Engineer: The target is a helix-turn-helix transcriptional regulator from Vibrio parahaemolyticus: MELSKPTKLLATGKVLELLGVSRSSLDKLGQDGKFPKPLRVVKNRNSWPDSEVRMMILVFSSDASDDVIKSKVKEIEEARKGLI

The starting binder is a nanobody: QVQLVESGGGLVQAGGSLRLSCVVSGSIDSKYISGWYRQAPGKQRELVAAISPTGLPGYVDSVKGRFTISKDNAKKTVYLQMNSLKPEDTADYFCNLPDLDSGSKAVWGQGTQVTVSS

Backbone model:
């Protein structure tokens, strides 16, 4: 089994700070499939790999269509399966 | 209304360096993502680099390792340091403030032309 590169996990509060958005906006992005689903390493605590948040900053900044954003989210979520 | 003024472009030899500046003015707090974009003749404007409100940078693959985005919140200025420039970096360069939540977006500025000769 190959270990992936170390990834810092970010709690919801840090993600909101990095993106400059409200919690309700982040929740809506997730509901719409436009942000990766959180990891639940600890019960009742959402976290995201910082690499995924960085990629989403670029995606959102690129003037991509909703379809492109959703496709990128699916790619990100598929890639994370190799970590479990 | 948020206004953006780009500067620092010019003609430079391949392998050279330039530093672009983007002055942000108007009624806006400091909690915004900033981006640098470029548009070559006949092509669509494309993202080059982005920086989060707290200073976390991101780069497209074609510029990673050569370009550095940074910002100075006190001066409301976003920078793009461009090193090891290549002819394919020739373009008009623009900054903008992408809006992930709601509210207004900044109006695109006039940009600043970067020309890299071989």
């Amino acid at each position: 089994m190959e270990l992936s590169k170390p990834t810092k996990l970010l709690a919801t509060g840090k993600v909101l700070e990095l993106l400059g958005v409200s919690r309700s906006s982040l929740d809506k992005l997730g509901q719409d499939g436009k942000f990766p689903k959180p990891l639940r390493v600890v019960k009742n605590r959402n976290s995201w790999p910082d690499s995924e948040v960085r990629m989403m900053i670029l995606v959102f900044s690129s003037d991509a269509s909703d379809d492109v954003i959703k496709s990128k989210v699916k790619e990100i979520e598929e890639a994370r399966k190799g970590l479990i | 209304q948020v206004q953006l003024v780009e500067s620092g472009g010019g003609l430079v030899q391949a392998g050279g360096s330039l530093r672009l500046s983007c002055v942000v003015s108007g009624s806006i707090d400091s909690k915004y993502i900033s981006g640098w974009y470029r548009q070559a003749p006949g092509k669509q404007r494309e993202l080059v680099a982005a920086i989060s409100p707290t200073g976390l940078p991101g780069y497209v693959d074609s510029v990673k390792g050569r370009f550095t985005i940074s910002k100075d919140n006190a001066k409301k200025t976003v920078y793009l340091q461009m090193n090891s420039l290549k002819p394919e970096d020739t373009a008009d360069y623009f900054c903008n403030l992408p809006d992930l939540d709601s509210g207004s977006k900044a109006v695109w500025g006039q940009g600043t032309q970067v020309t890299v000769s071989s």

With residues numbered sequentially along each chain, not by an antibody scheme, where do they meet?

Analyst: On a mostly helical patch of the target. The binder's CDR2 residues S52, P53, T54 and L56 cover target E17, L18, L19 and R54, while I33 in CDR1 lies against target L19 and I57. In CDR3, L100 meets target L19, V21 and F60, P98 touches target S61, and D101 hydrogen-bonds to target S25. From the framework, L47 rests on target L58, S61 and S62, and Y37 hydrogen-bonds to the backbone of target S61. All structures and binding effects here are computed, not measured.

Engineer: Each step mutates the binder's best version so far, the baseline. What does A50M do?

Analyst: It is predicted to be very harmful. Binder A50, in CDR2, only grazes target I57, L58 and S61, and with methionine there is no reliable pose. The longer side chain probably lacks room.

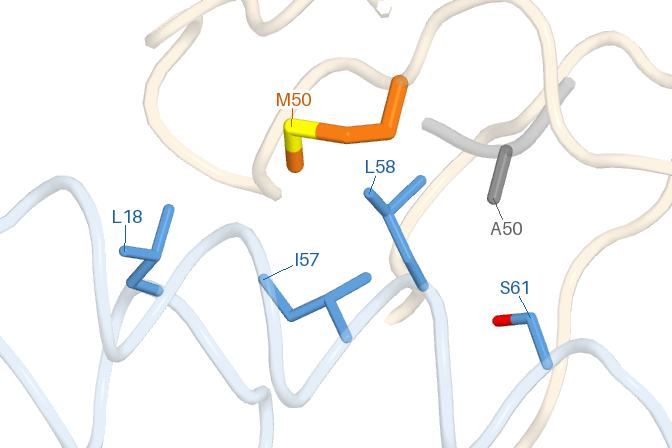
A50M near target L18, I57, L58 and S61, with the old side chain gray, the new one orange and target residues blue. Each close-up shows one of several predicted models, with close polar atoms joined by dashes; the text goes by what most predictions agree on, which may be fewer bonds.

Engineer: And S52M+P53W?

Analyst: The pair is predicted to be severely harmful. Binder S52 and P53 sit against target L18 and L19 respectively, and enlarging both leaves the placement uncertain. Crowding is plausible, though neither mutation can be singled out.

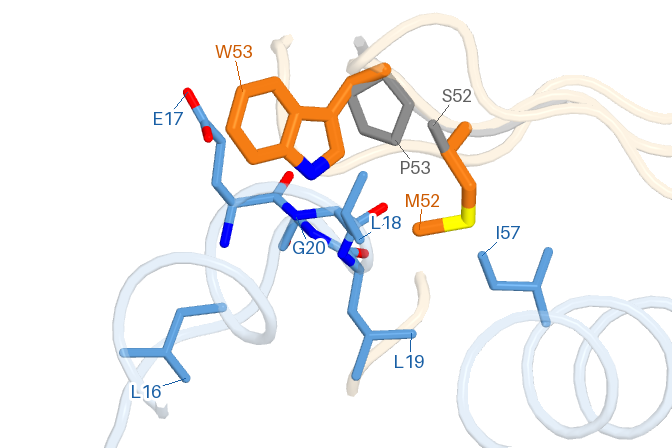
S52M+P53W laid onto the baseline pose, near target E17, L18, L19 and G20.

Engineer: What about P53S?

Analyst: That is predicted to be harmless, with no real gain, so proline stays. Its packing on target L19 gives way to hydrogen bonds with the backbone of target E17 and L18, and binder T54 picks up target L18. The exchange seems roughly even.

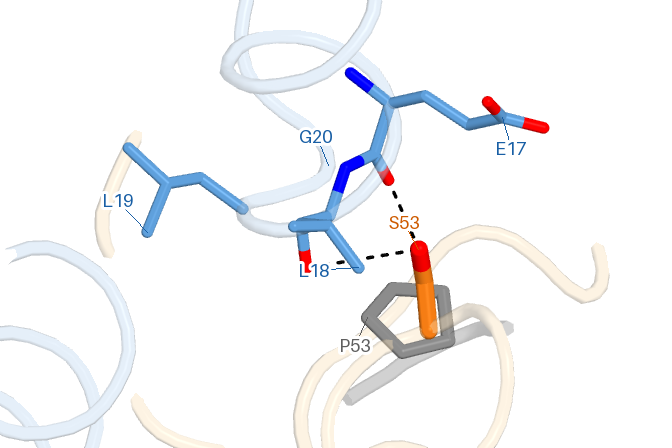
P53S beside target E17, L18, L19 and G20.

Engineer: How does L56R+L100Y fare?

Analyst: It is predicted to be strongly harmful. Binder L56 lies on target L18 and R54, and L100 on target L19, V21 and F60. Replacing both leucines with larger, more polar residues yields no dependable pose, and either could be responsible.

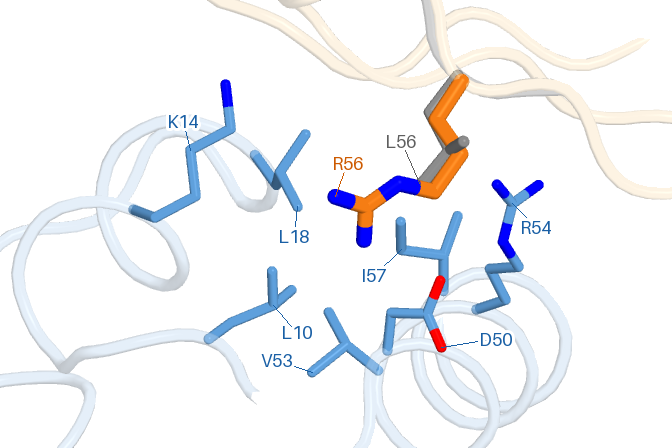
L56R laid onto the baseline pose, near target L18, D50, R54 and I57.

Engineer: And L56K alone?

Analyst: Lysine is predicted to be harmful, and the pose is again uncertain. It likely makes a poor substitute for leucine against the greasy target L18, while bringing a positive charge near target R54.

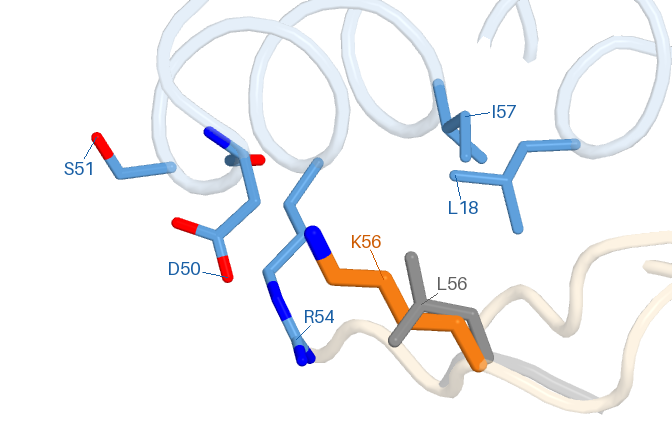
L56K laid onto the baseline pose, near target L18, D50, R54 and I57.

Engineer: What comes of P57E+D101E?

Analyst: Together they are predicted to be harmless but no better, and the baseline stands. Binder position 57 still only brushes target R54, and E101 keeps aspartate's hydrogen bond to target S25.

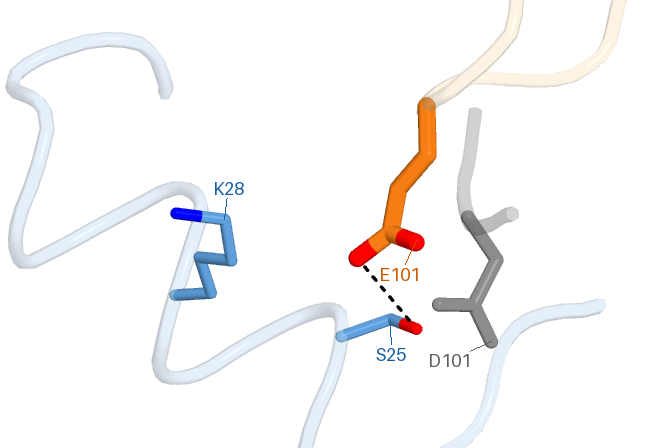
D101E near target S25 and K28, with the old binder laid onto the new pose.

Engineer: What happens with A50G?

Analyst: Removing the methyl is predicted to be harmful. Alanine's light touch on target I57, L58 and S61 gives way to an uncertain pose. Since methionine also loses, the space may suit alanine's size, though glycine could also loosen the binder's backbone.

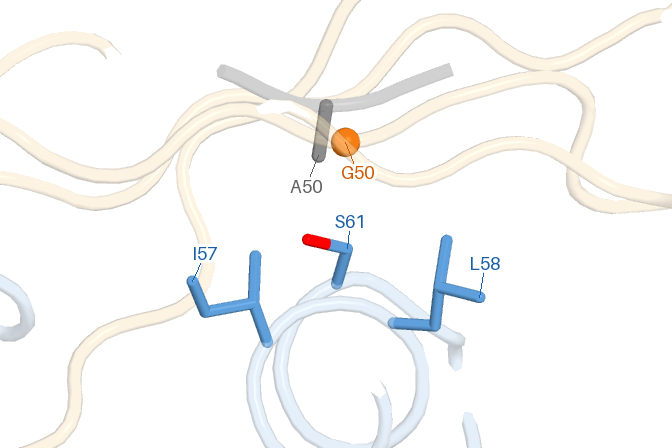
A50G facing target I57, L58 and S61.

Engineer: How about L100V+S104R?

Analyst: This pair is predicted to be helpful and becomes the baseline. Binder V100 keeps target V21 and F60 but lets go of L19, while position 104 has no lasting target contact before or after. Valine may fit more comfortably, but the contacts don't explain the gain or show which mutation supplies it.

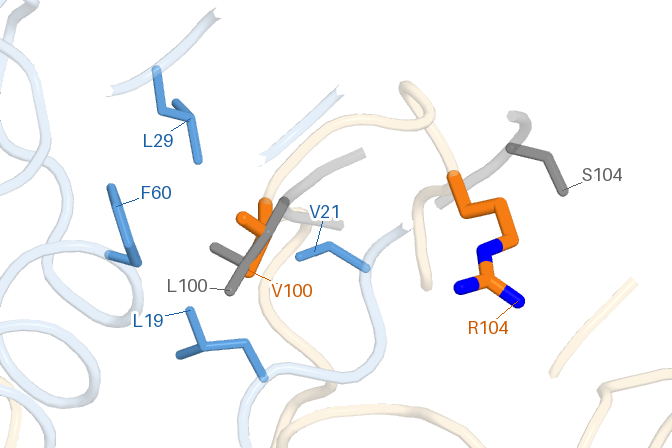
L100V+S104R, with target L19, V21, L29 and F60.

Engineer: From there, P53E+L56Y?

Analyst: The combination is predicted to be very harmful. In this baseline, binder P53 rests on target L19, and L56 on target L18, R54 and I57; the variant has no trustworthy pose. Glutamate near target E17 and a bulky ring at binder 56 are both suspects.

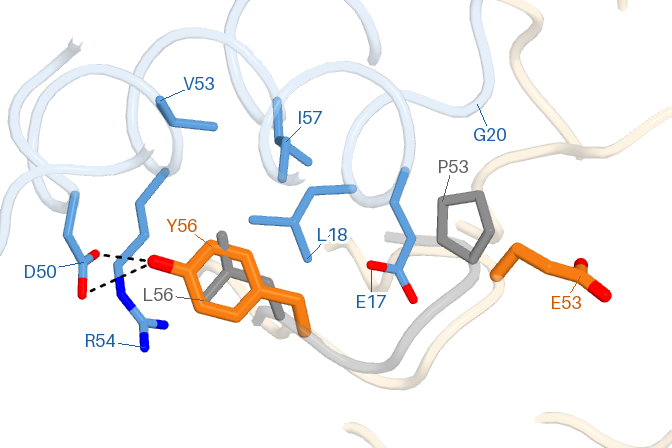
P53E+L56Y near target E17, L18, G20, R54 and I57.

Engineer: What does D101E do by itself?

Analyst: It is predicted to be neutral, so aspartate remains. Either acid lies against target V21 and S25 and hydrogen-bonds to that serine. This spot apparently accommodates the extra length.

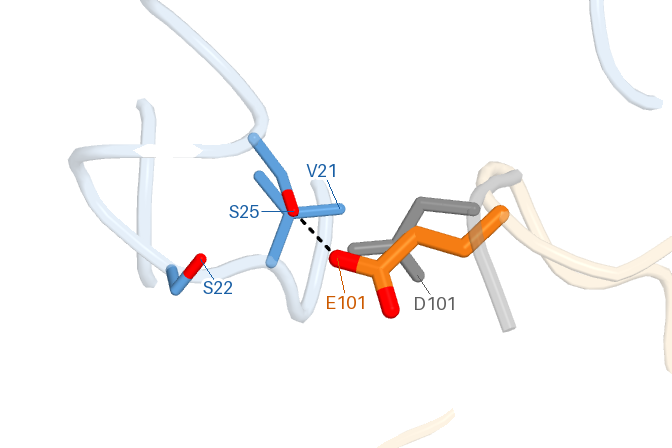
D101E beside target V21, S22 and S25.

Engineer: And G58V?

Analyst: Valine is predicted to be very helpful and joins the baseline. Binder G58, in CDR2, hardly reaches target L58, whereas V58 nestles against target R54, I57 and L58. It probably fills a gap, burying hydrophobic surface that glycine leaves uncovered.

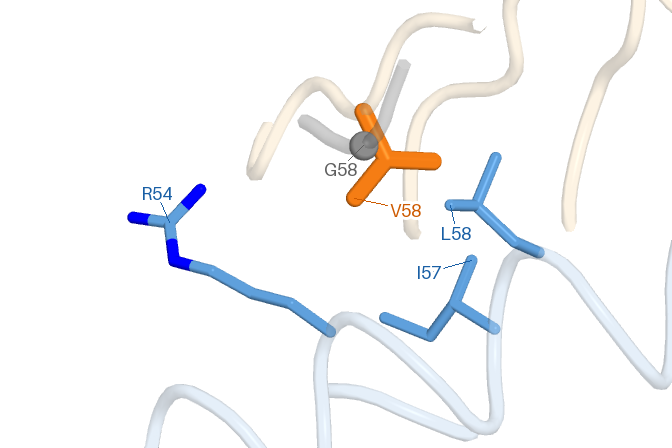
G58V facing target R54, I57 and L58.

Engineer: With that in place, L56F?

Analyst: The swap is predicted to be harmful. Binder F56 retains leucine's contacts with target L18 and R54 and adds I57, so lost contacts aren't the explanation. A rigid ring may simply fit less well than leucine.

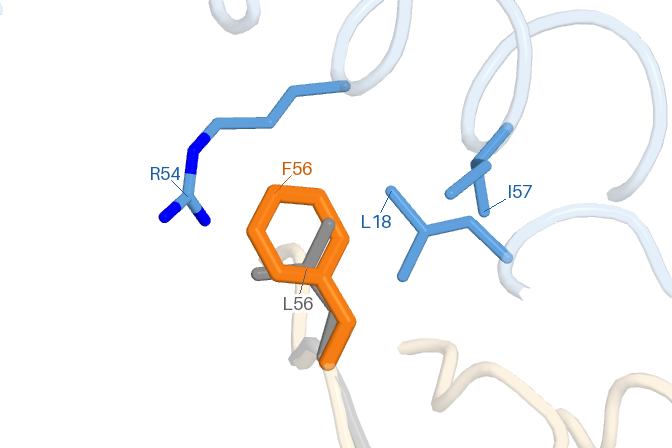
L56F against target L18, R54 and I57.

Engineer: What about L56I+V100A?

Analyst: These are predicted to be highly harmful together. Binder I56 holds target L18 but loses R54, and A100 holds target F60 but loses V21. Packing thins in both CDR2 and CDR3, and either loss could matter.

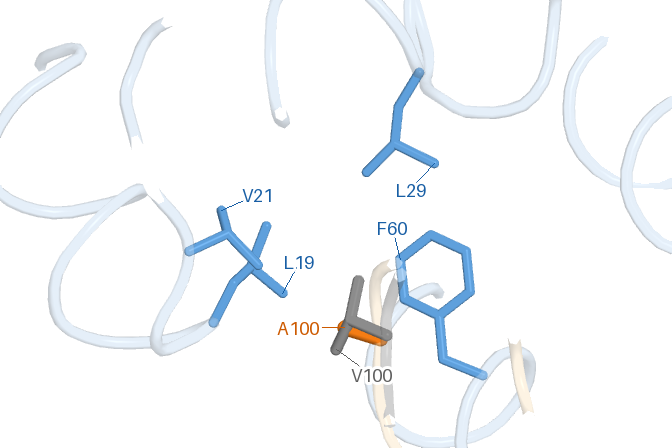
V100A near target L19, V21, L29 and F60.

Engineer: How does I33T+V58L turn out?

Analyst: It is predicted to be very harmful. Binder T33 trades packing on target I57 for a hydrogen bond to the backbone of target L18. The binder's new L58 touches target L18 and R54, abandoning target I57 and L58. Binder P53 gains target G20, and binder S52 loses target L18. The interface appears to shift, at the expense of hydrophobic cover over target I57.

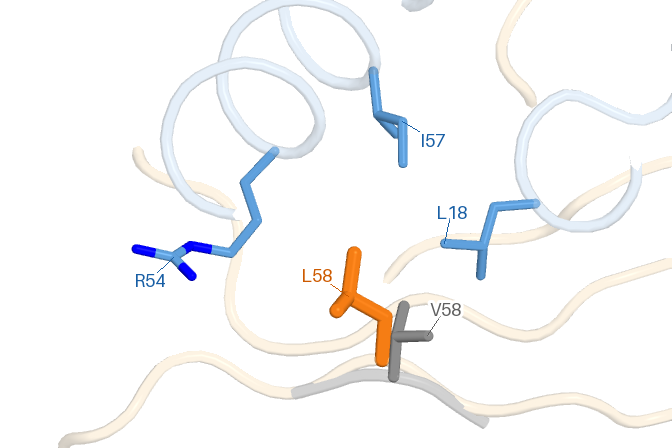
V58L near target L18, R54 and I57, with the old binder laid onto the new pose.

Engineer: And S52G+V58T?

Analyst: This step is predicted to be strongly harmful. Binder G52 scarcely reaches target L18, which serine packed against, and T58 keeps target L58 but loses R54 and I57. Threonine resembles valine in shape, so its hydroxyl may be unwelcome, though glycine could share the blame.

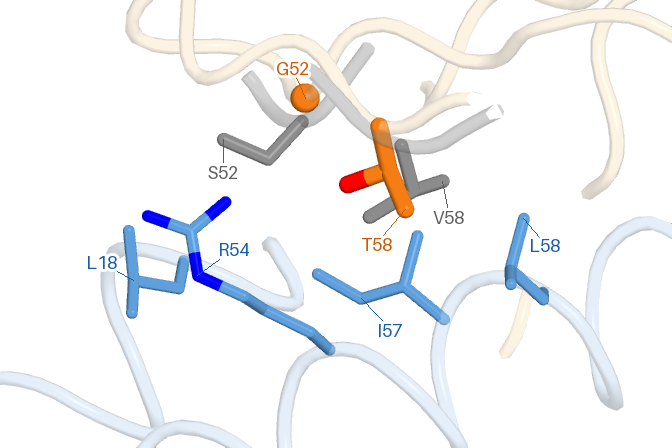
S52G+V58T near target L18, R54, I57 and L58.

Engineer: What does K31I+P57G bring?

Analyst: The result is predicted to be severely harmful. Binder position 31, in CDR1, loses a faint contact with target G20, and binder position 57 loses the backbone hydrogen bond it now makes to target R54. Glycine's flexibility may unsettle CDR2, but its effect isn't isolated.

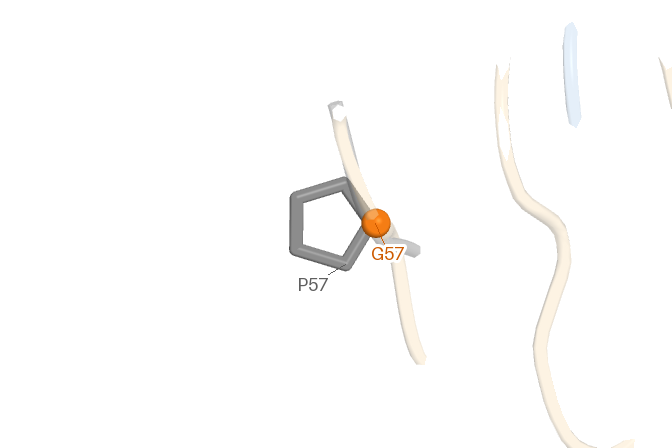
P57G, with no target residue close enough to be drawn.

Engineer: How about S52A+S102G?

Analyst: The two are predicted to be helpful and carry forward. Binder A52 lies on target L18 as serine did, and binder T54 now joins it there. Position 102 in CDR3 has no persistent target contact either way. Dropping a hydroxyl beside leucine could improve packing, but glycine might contribute through loop shape.

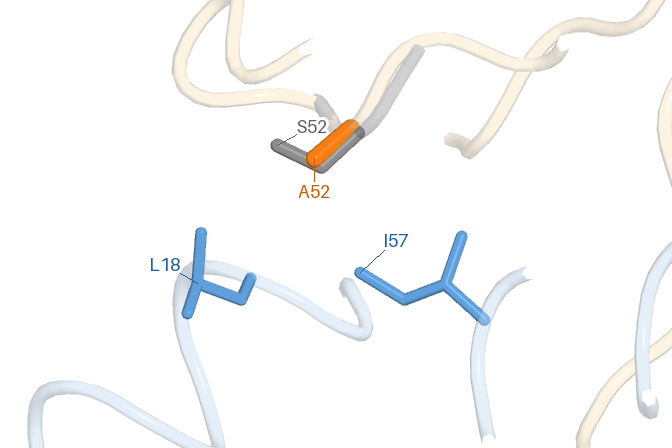
S52A beside target L18 and I57.

Engineer: And L56F+Y59F?

Analyst: That pairing is predicted to be very harmful. Binder position 56 still meets target L18 and R54, and binder position 59 still just skims target L58, so the contacts leave the loss unexplained. L56F already loses alone on an earlier baseline, but Y59F's share is unknown.

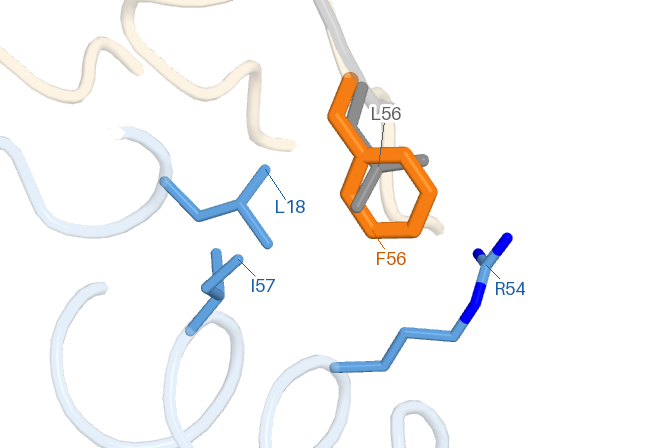
L56F near target L18, R54 and I57.

Engineer: Which design comes out best overall?

Analyst: The one carrying S52A+G58V+L100V+S102G+S104R, predicted to be far better than the start, with a confidently modelled interface: QVQLVESGGGLVQAGGSLRLSCVVSGSIDSKYISGWYRQAPGKQRELVAAIAPTGLPVYVDSVKGRFTISKDNAKKTVYLQMNSLKPEDTADYFCNLPDVDGGRKAVWGQGTQVTVSS

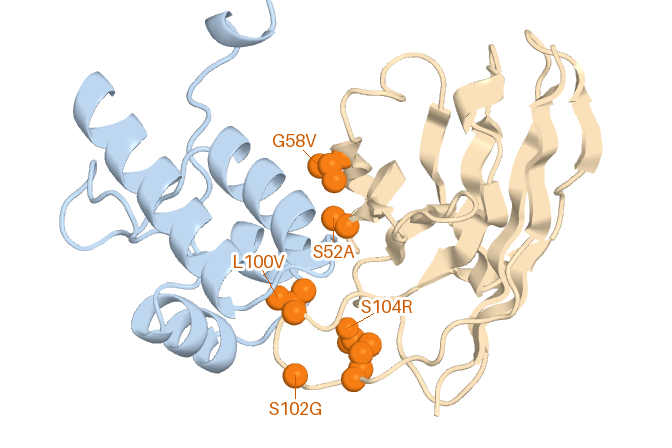
The final complex, with the target pale blue, the binder pale orange and the changed side chains as orange spheres.

Engineer: So what does this target want from a binder?

Analyst: The predictions favor compact hydrophobic side chains that fit closely. The clearest case is valine at binder 58, against target R54, I57 and L58. They also favor leucine at binder 56 over target L18 and R54, and alanine at binder 50. Binder A52 on target L18 and V100 on target V21 and F60 belong in the set, though each arrives with a second mutation.

Around them, the favored design keeps binder I33 on target L19 and I57, L47 on target L58 and S61, and Y37 hydrogen-bonded to the backbone of target S61. Either acid serves at binder 101, facing target S25, and proline or serine at binder 53.

The predictions argue against methionine or glycine at binder 50, and lysine or phenylalanine at 56. On weaker evidence from paired mutations, they discourage bulk at binder 52 and 53, threonine at 33, leucine or threonine at 58, alanine or tyrosine at 100, and glycine at 52 or 57.